Designing a minibinder against a single-stranded DNA-binding protein

A tryptophan on a β-strand, with an arginine next in sequence, marks one surface of the single-stranded DNA-binding protein from Faecalibaculum rodentium. A 93-residue helical minibinder was modelled against this site. Every structure and binding effect described here was computed rather than measured.

Target sequence: MLNVFCISGTVINKPELTVMPYDIKQCEITIAVKRPYANAQGIYEDDLITLETWRGLADIASLIAPGTRINATGRVDARINEKRPTERPQYAFVTTRLDIVS

Starting binder: GRQEELEEQFAQFAQYFQNAINELREYISQGDDEQAEAVAAAFSANAEEAAKAFMEQLEEQFGLSAEERDQFEFAMEAMMNEIDRVLFDFFNS

The predicted pose of the binder on its target:
Amino acid sequence: MLNVFCISGTVINKPELTVMPYDIKQCEITIAVKRPYANAQGIYEDDLITLETWRGLADIASLIAPGTRINATGRVDARINEKRPTERPQYAFVTTRLDIVS
Amino acid sequence: GRQEELEEQFAQFAQYFQNAINELREYISQGDDEQAEAVAAAFSANAEEAAKAFMEQLEEQFGLSAEERDQFEFAMEAMMNEIDRVLFDFFNS
């Protein structure tokens, strides 16, 4: 079964590491991905995509500075509100590989 | 055949993760934080080593191709990540 995303963008947040019991670590990175077309004012707007990293990759992600260009690969994870299971799932970009573009 | 046997053994092992997730969610829904944490602790202590031992077992029994190993490692990573996410949400609540 195929479930893969590949996205490139520029980091716009200061990624911060969150550590929970049992050494569970998470870091979110938000990247700006430029749209391939201009708006009515001739400006190429960005899509903001939040990437989710876990454990050792979260340590690496937490060290990335805003303004860094990255390539991210991972899977799209669908998350369902158990209280309202018929509503549209929330989607997370669970990142398994990060490459710094320089 | 070989492929069916391989997938069946992986599915039996994957039930180990699914049982842990189901138990955790059940205790959380009941407000039984003590039991939820007990499941969390037991799984956290044992899951990574059990996964490694199982993958070694598959390799020994079937002689996995590089593609087969990548496929099963990808699936294993996804399952362990689901546990991490459920635990993260529990502790972060």

In the starting model, binder helix 3 lay across the target's strands. Its N81, D84, R85 and F88 surrounded the tryptophan, W54, while A41 and S44 of helix 2 met the target's loop residue Y22. Each step mutated the parent sequence, meaning the best binder found up to that point.

Step 1. With A41I, N81D and R85F, the binder was predicted to bind far more weakly, and the parent sequence was kept. The mutant could not be placed reliably, so its contacts were unknown. In the parent, binder N81 had hydrogen-bonded to target R75, binder R85 had formed a salt bridge with target D77, and binder A41 had touched target Y22. Phenylalanine cannot form that salt bridge, and isoleucine needs more room than alanine, but neither could be singled out.

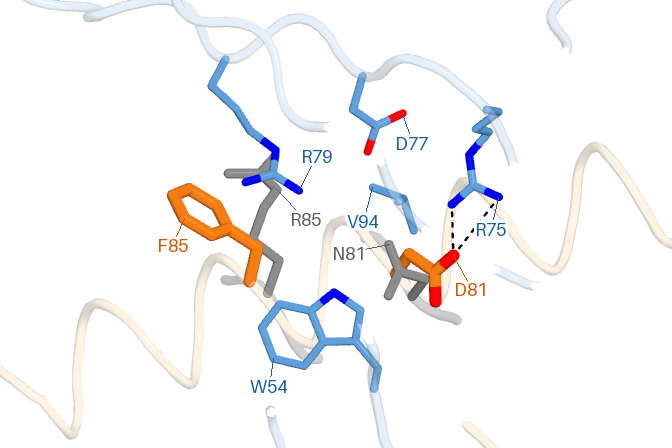
Binder mutations R85F and N81D near target W54, R75, D77 and R79, with old side chains in gray, new ones in orange and target residues in blue. These views use one predicted model apiece and draw its polar contacts as dashes; some don't hold up in repeat predictions, and the text doesn't count them.

Step 2. A51E and D84E raised predicted affinity sharply, and both were carried forward. Binder position 51 had made no consistent contact, but as glutamate it formed a salt bridge with target R55. Binder E84 gave up the aspartate's salt bridge to R55, stayed against W54 and R55, and reached target I24 and the backbone of K25. Helix 2 also engaged further, with binder E37 and A40 meeting target Y22 and binder F43 meeting I24. The gain plausibly came from this broader interface.

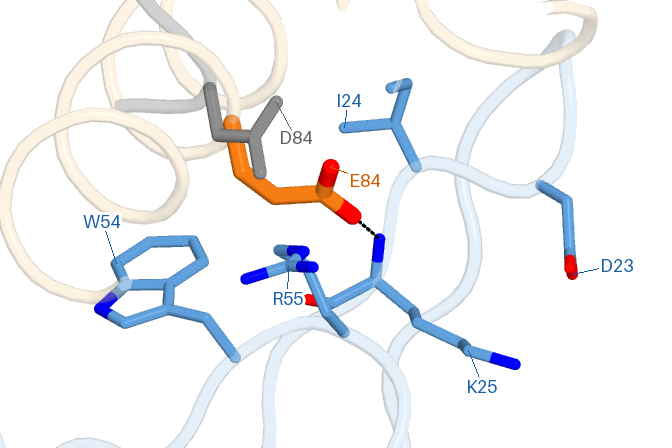
Binder mutation D84E beside target I24, K25, W54 and R55.

Step 3. The combination of E37H, E48D, D70N and E84A outperformed the parent sequence in silico and replaced it. Binder H37 kept the hydrogen bond to target Y22 and also nestled against that residue. Binder D48 and E77 gained salt bridges to target R55, whose positive charge was now well surrounded by carboxylates. Binder A84 still touched W54 and R55, although it no longer reached I24 or K25, suggesting that the glutamate's longer reach was dispensable here. Binder N70 stayed clear of the target.

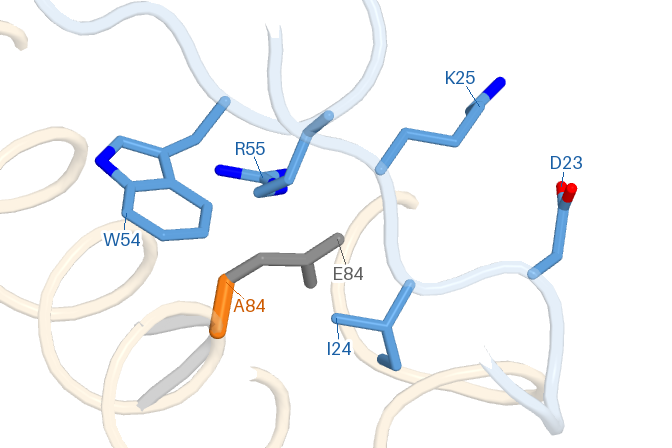
Binder mutation E84A with target I24, K25, W54 and R55.

Step 4. R85F together with F91L was predicted to impair binding, and neither was retained. Binder F85 still lay against target W54 and R79. It escaped the arginine's like-charge approach to R79, but lost the salt bridge to target D77. Binder L91 touched the same target residues as the phenylalanine had, M20, P21 and Y22. Either the missing charge pair or the smaller hydrophobic surface could have been responsible.

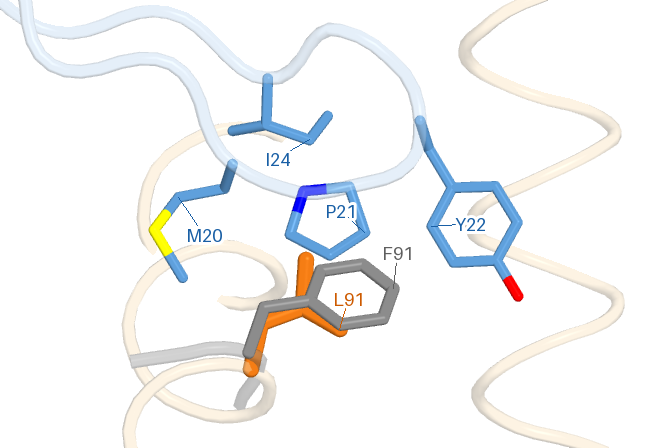
Binder mutation F91L next to target M20, P21, Y22 and I24.

Step 5. When A41F and N81F were introduced, the modelled interaction got weaker, leaving the parent sequence in place. Binder F41 remained against target Y22. Binder F81 added target R55 and T96 to the asparagine's contacts with W54 and V94, but binder E51 and E77 lost their salt bridges to R55. The new ring may have crowded that arginine, trading charge pairs for less useful packing.

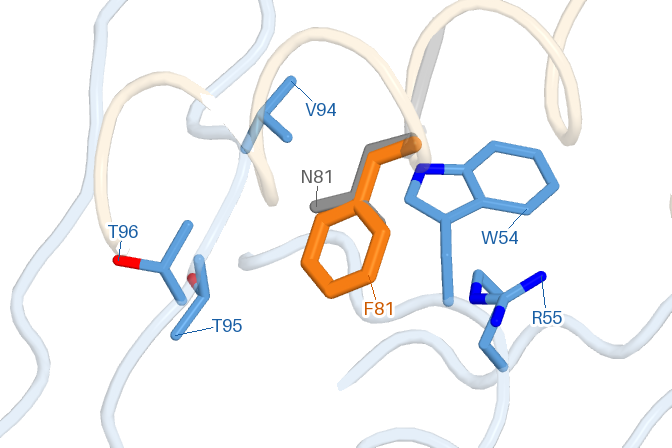
Binder mutation N81F among target W54, R55, V94 and T96.

Step 6. A41L, F74W, M80N and R85M caused a steep fall in predicted affinity and were discarded. Binder M85 kept target W54 but lost D77 and R79. Binder W74 touched target G74 and T96, whereas the phenylalanine had touched V4, G74 and R75. Binder N80 stayed against target R55. Although binder L41 still met target Y22, nearby S44 lost its hydrogen bond to the Y22 backbone, perhaps because the larger leucine shifted the loop.

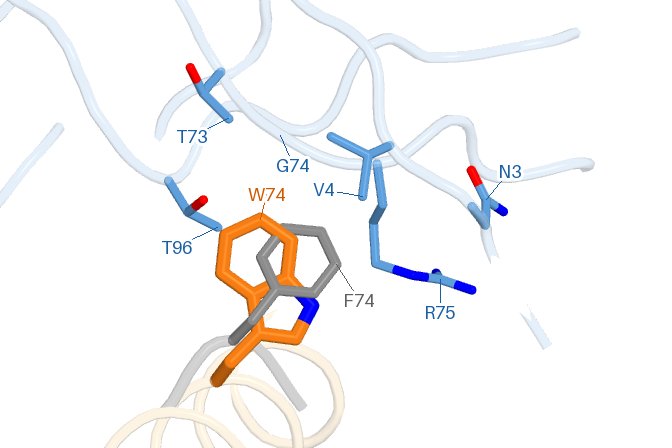
Binder mutation F74W near target V4, G74, R75 and T96.

Step 7. A variant carrying H37V, A41F and R85Y underperformed by a wide margin in silico and was dropped. Binder V37 and F41 both touched target Y22, but valine could not supply the histidine's hydrogen bond. Binder Y85 rested against target W54 and R79 without the salt bridge to D77. Packing thus survived at each mutated position while polar interactions disappeared, which may explain the loss.

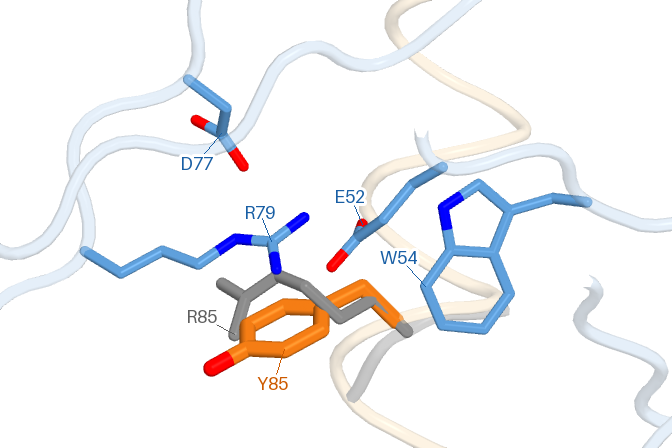
Binder mutation R85Y with target E52, W54, D77 and R79.

Step 8. D48I, F74W, N81Q and F91H were predicted to impair binding severely, so the parent sequence stood. No dependable model of the complex emerged. Isoleucine removed the charge with which binder D48 had paired with target R55, and histidine put a more polar ring where binder F91 had met target M20, P21 and Y22. Binder positions 74 and 81, formerly beside target R75 and W54 respectively, both grew. Their separate effects could not be resolved.

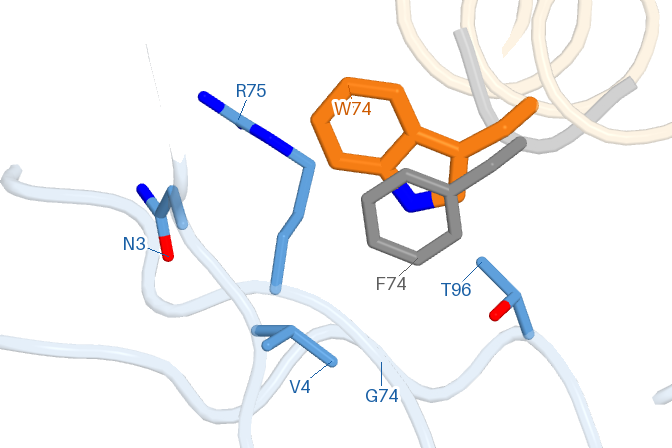
Binder mutation F74W, shown with target V4, G74, R75 and T96.

Step 9. The modelled interaction became much weaker with D48M and R85W, and the pair was rejected. Binder M48 made no lasting contact in place of the aspartate's salt bridge to target R55, and binder E51 lost its bridge as well. Binder W85 lay against target W54 and R79 but could not pair with D77. A new hydrogen bond from binder N81 to R55 apparently did not compensate.

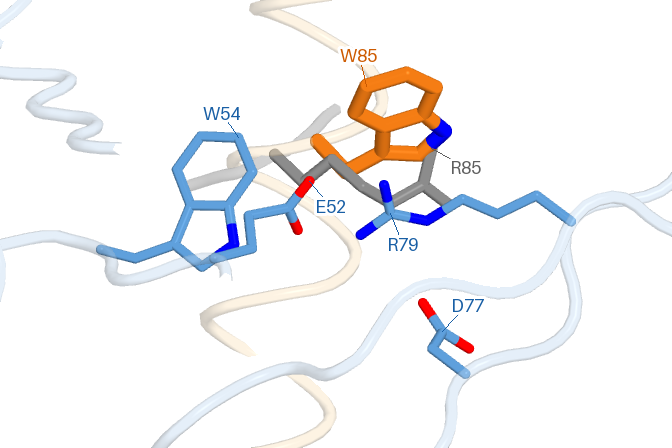
Binder mutation R85W beside target E52, W54, D77 and R79.

Step 10. Predicted affinity fell with F43Q and N70A, which were not carried forward. Binder F43 had leaned on target I24, a natural partner for a nonpolar ring, whereas glutamine found no stable contact. Binder E51 also lost its salt bridge to target R55. Since binder position 70 was away from the target both before and after, the change at 43 was the likelier cause.

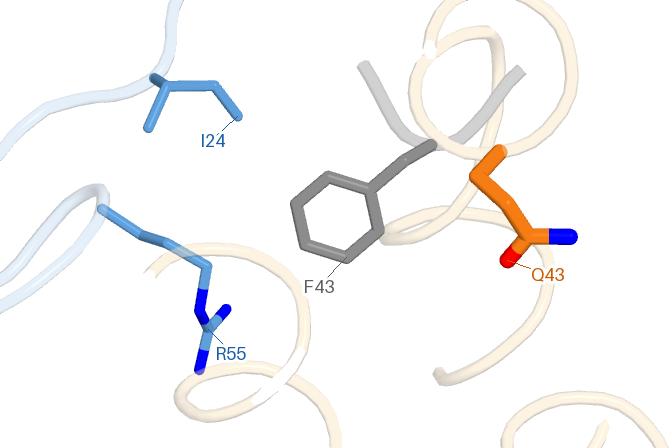
Binder mutation F43Q near target I24 and R55.

Step 11. The binder with F43M and E77Y was predicted to bind much more weakly and was set aside. Methionine, although hydrophobic, also failed to hold target I24. Binder Y77 touched target T96 but gave up the glutamate's salt bridge to R55. Binder H37 and A40 lost contact with target Y22, suggesting that this end of helix 2 had loosened.

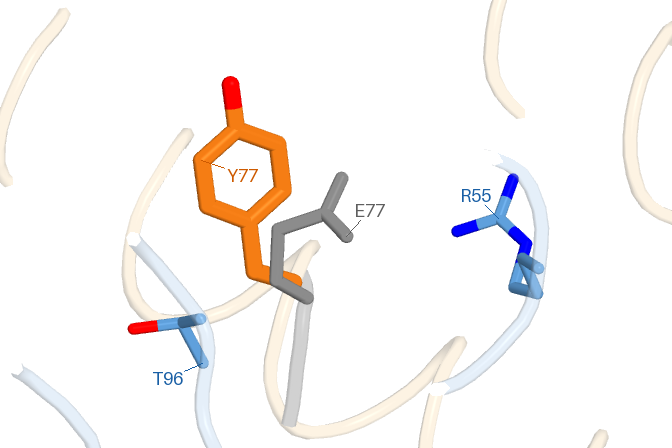
Binder mutation E77Y with target R55 and T96.

Step 12. F74K and R85M lowered predicted affinity greatly, and the parent sequence was unchanged. Binder K74 lost the phenylalanine's contacts with target V4, G74 and R75 and made no others. Its positive charge was probably a poor match for a surface bearing R75 and R97. Binder M85 touched target W54 and V94, again without the salt bridge to D77.

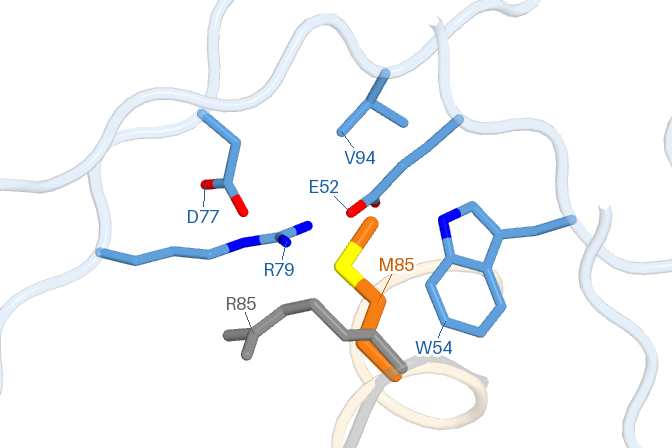
Binder mutation R85M among target W54, D77, R79 and V94.

Step 13. In silico, A40L, D48Q, N70Q and R85I underperformed heavily, and none was kept. Neutral Q48 and I85 cost the binder its salt bridges to target R55 and D77, respectively, although I85 touched W54 and V94. Binder Q70 made no contact. Binder L40 stayed against target Y22, but neighbouring A41 lost that contact and S44 lost its backbone hydrogen bond, as though the leucine held the loop away.

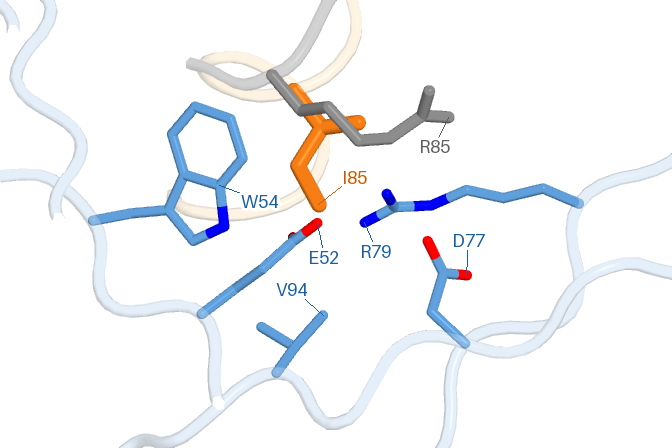
Binder mutation R85I next to target W54, D77, R79 and V94.

Step 14. A40V and E73L made the modelled interaction far weaker and were both rejected. Binder V40 still touched target Y22, and binder position 73 had no regular partner as either residue. Binder F43 lost target I24, while F91 gained it. These modest shifts did not explain so large a fall, although β-branched valine is less favorable than alanine in a helix.

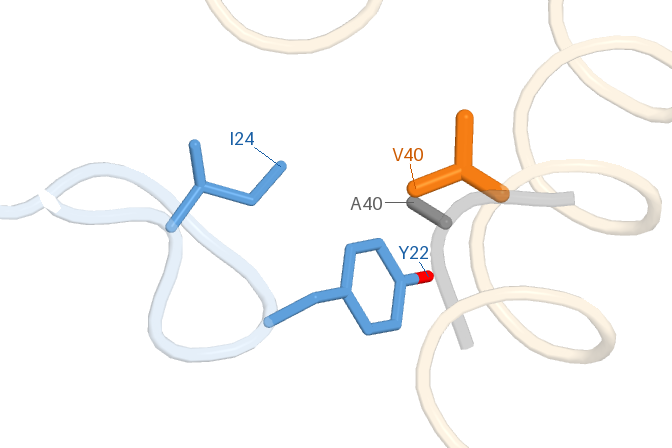
Binder mutation A40V beside target Y22 and I24.

Step 15. With E77D, A84W and F91W, predicted affinity dropped substantially, and the parent sequence was retained. The shorter aspartate at binder position 77 no longer paired with target R55. Binder W84 added target I24 to its contacts, and W91 kept M20, P21 and Y22, yet binder H37 and A40 parted from Y22. The bulky indoles may have pushed that loop away from helix 2.

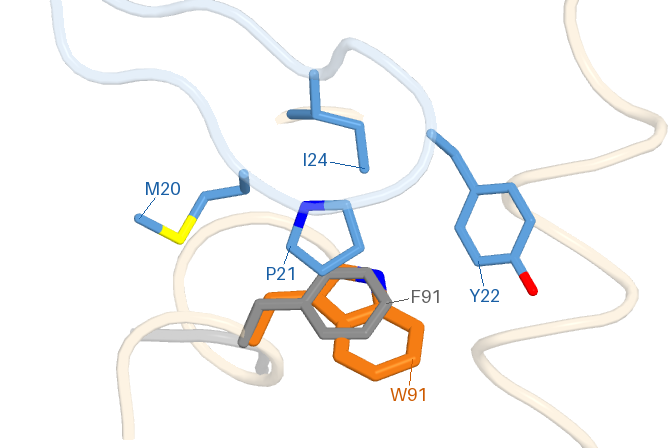
Binder mutation F91W with target M20, P21, Y22 and I24.

Step 16. A14V, F74D and A78N were predicted to improve binding, and all were adopted. Binder D74 exchanged the phenylalanine's contacts with target V4, G74 and R75 for a salt bridge with R97, to which binder N70 now hydrogen-bonded. Binder N78 settled against target R75, which the alanine had only grazed. Binder V14, in helix 1, lay outside the interface. Better complementarity to these arginines was the probable benefit, although no mutation was tested alone.

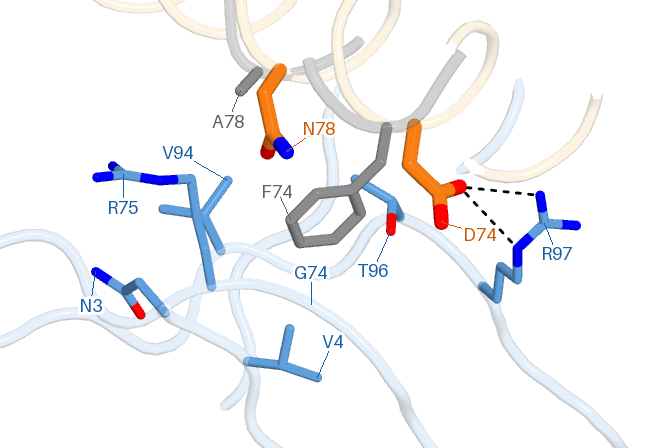
Binder mutations F74D and A78N near target V4, G74, R75 and R97.

The product of step 16 was the best design overall. It had a confidently modelled interface and was predicted to bind far more tightly than the starting binder, from which it differed by A14V, E37H, E48D, A51E, D70N, F74D, A78N and D84A.

Final binder: GRQEELEEQFAQFVQYFQNAINELREYISQGDDEQAHAVAAAFSANADEAEKAFMEQLEEQFGLSAEERNQFEDAMENMMNEIARVLFDFFNS

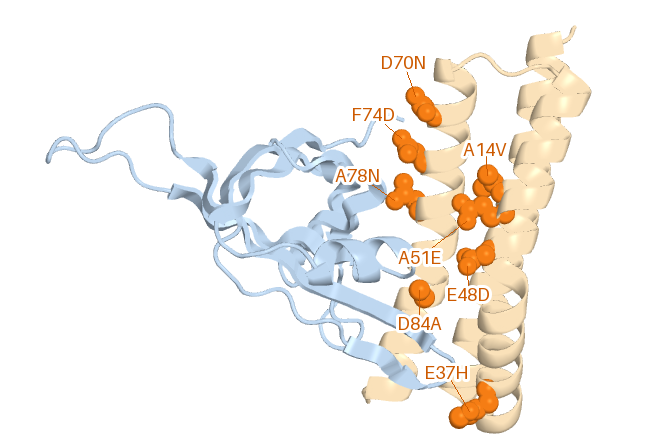
The final complex, with the target in pale blue, the binder in pale orange and the side chains that differ from the start as orange spheres.

For this target, the predictions favored a hydrophobic core bordered by matched charges. Binder L87, F88 and F91 covered the target patch around M20 and I24, with F88 reaching W54, although 87 and 88 were never varied. Binder N81 and A84 also met W54, and F43 held I24. At target Y22, the models preferred a hydrogen-bonding H37, S44 to bind the backbone, and small alanines at 40 and 41. Target R55 suited acidic binder residues at 48, 51 and 77, while target R97 paired with binder E73 and D74. Binder R85 supplied the positive partner for target D77, and every variant that replaced it fared worse.

Because mutations always came in groups, these preferences remained inferences. The predictions argued against trading salt bridges for hydrophobic bulk, enlarging binder positions 40, 41 or 81, replacing the phenylalanines at 43 or 91, and putting a positive charge at 74.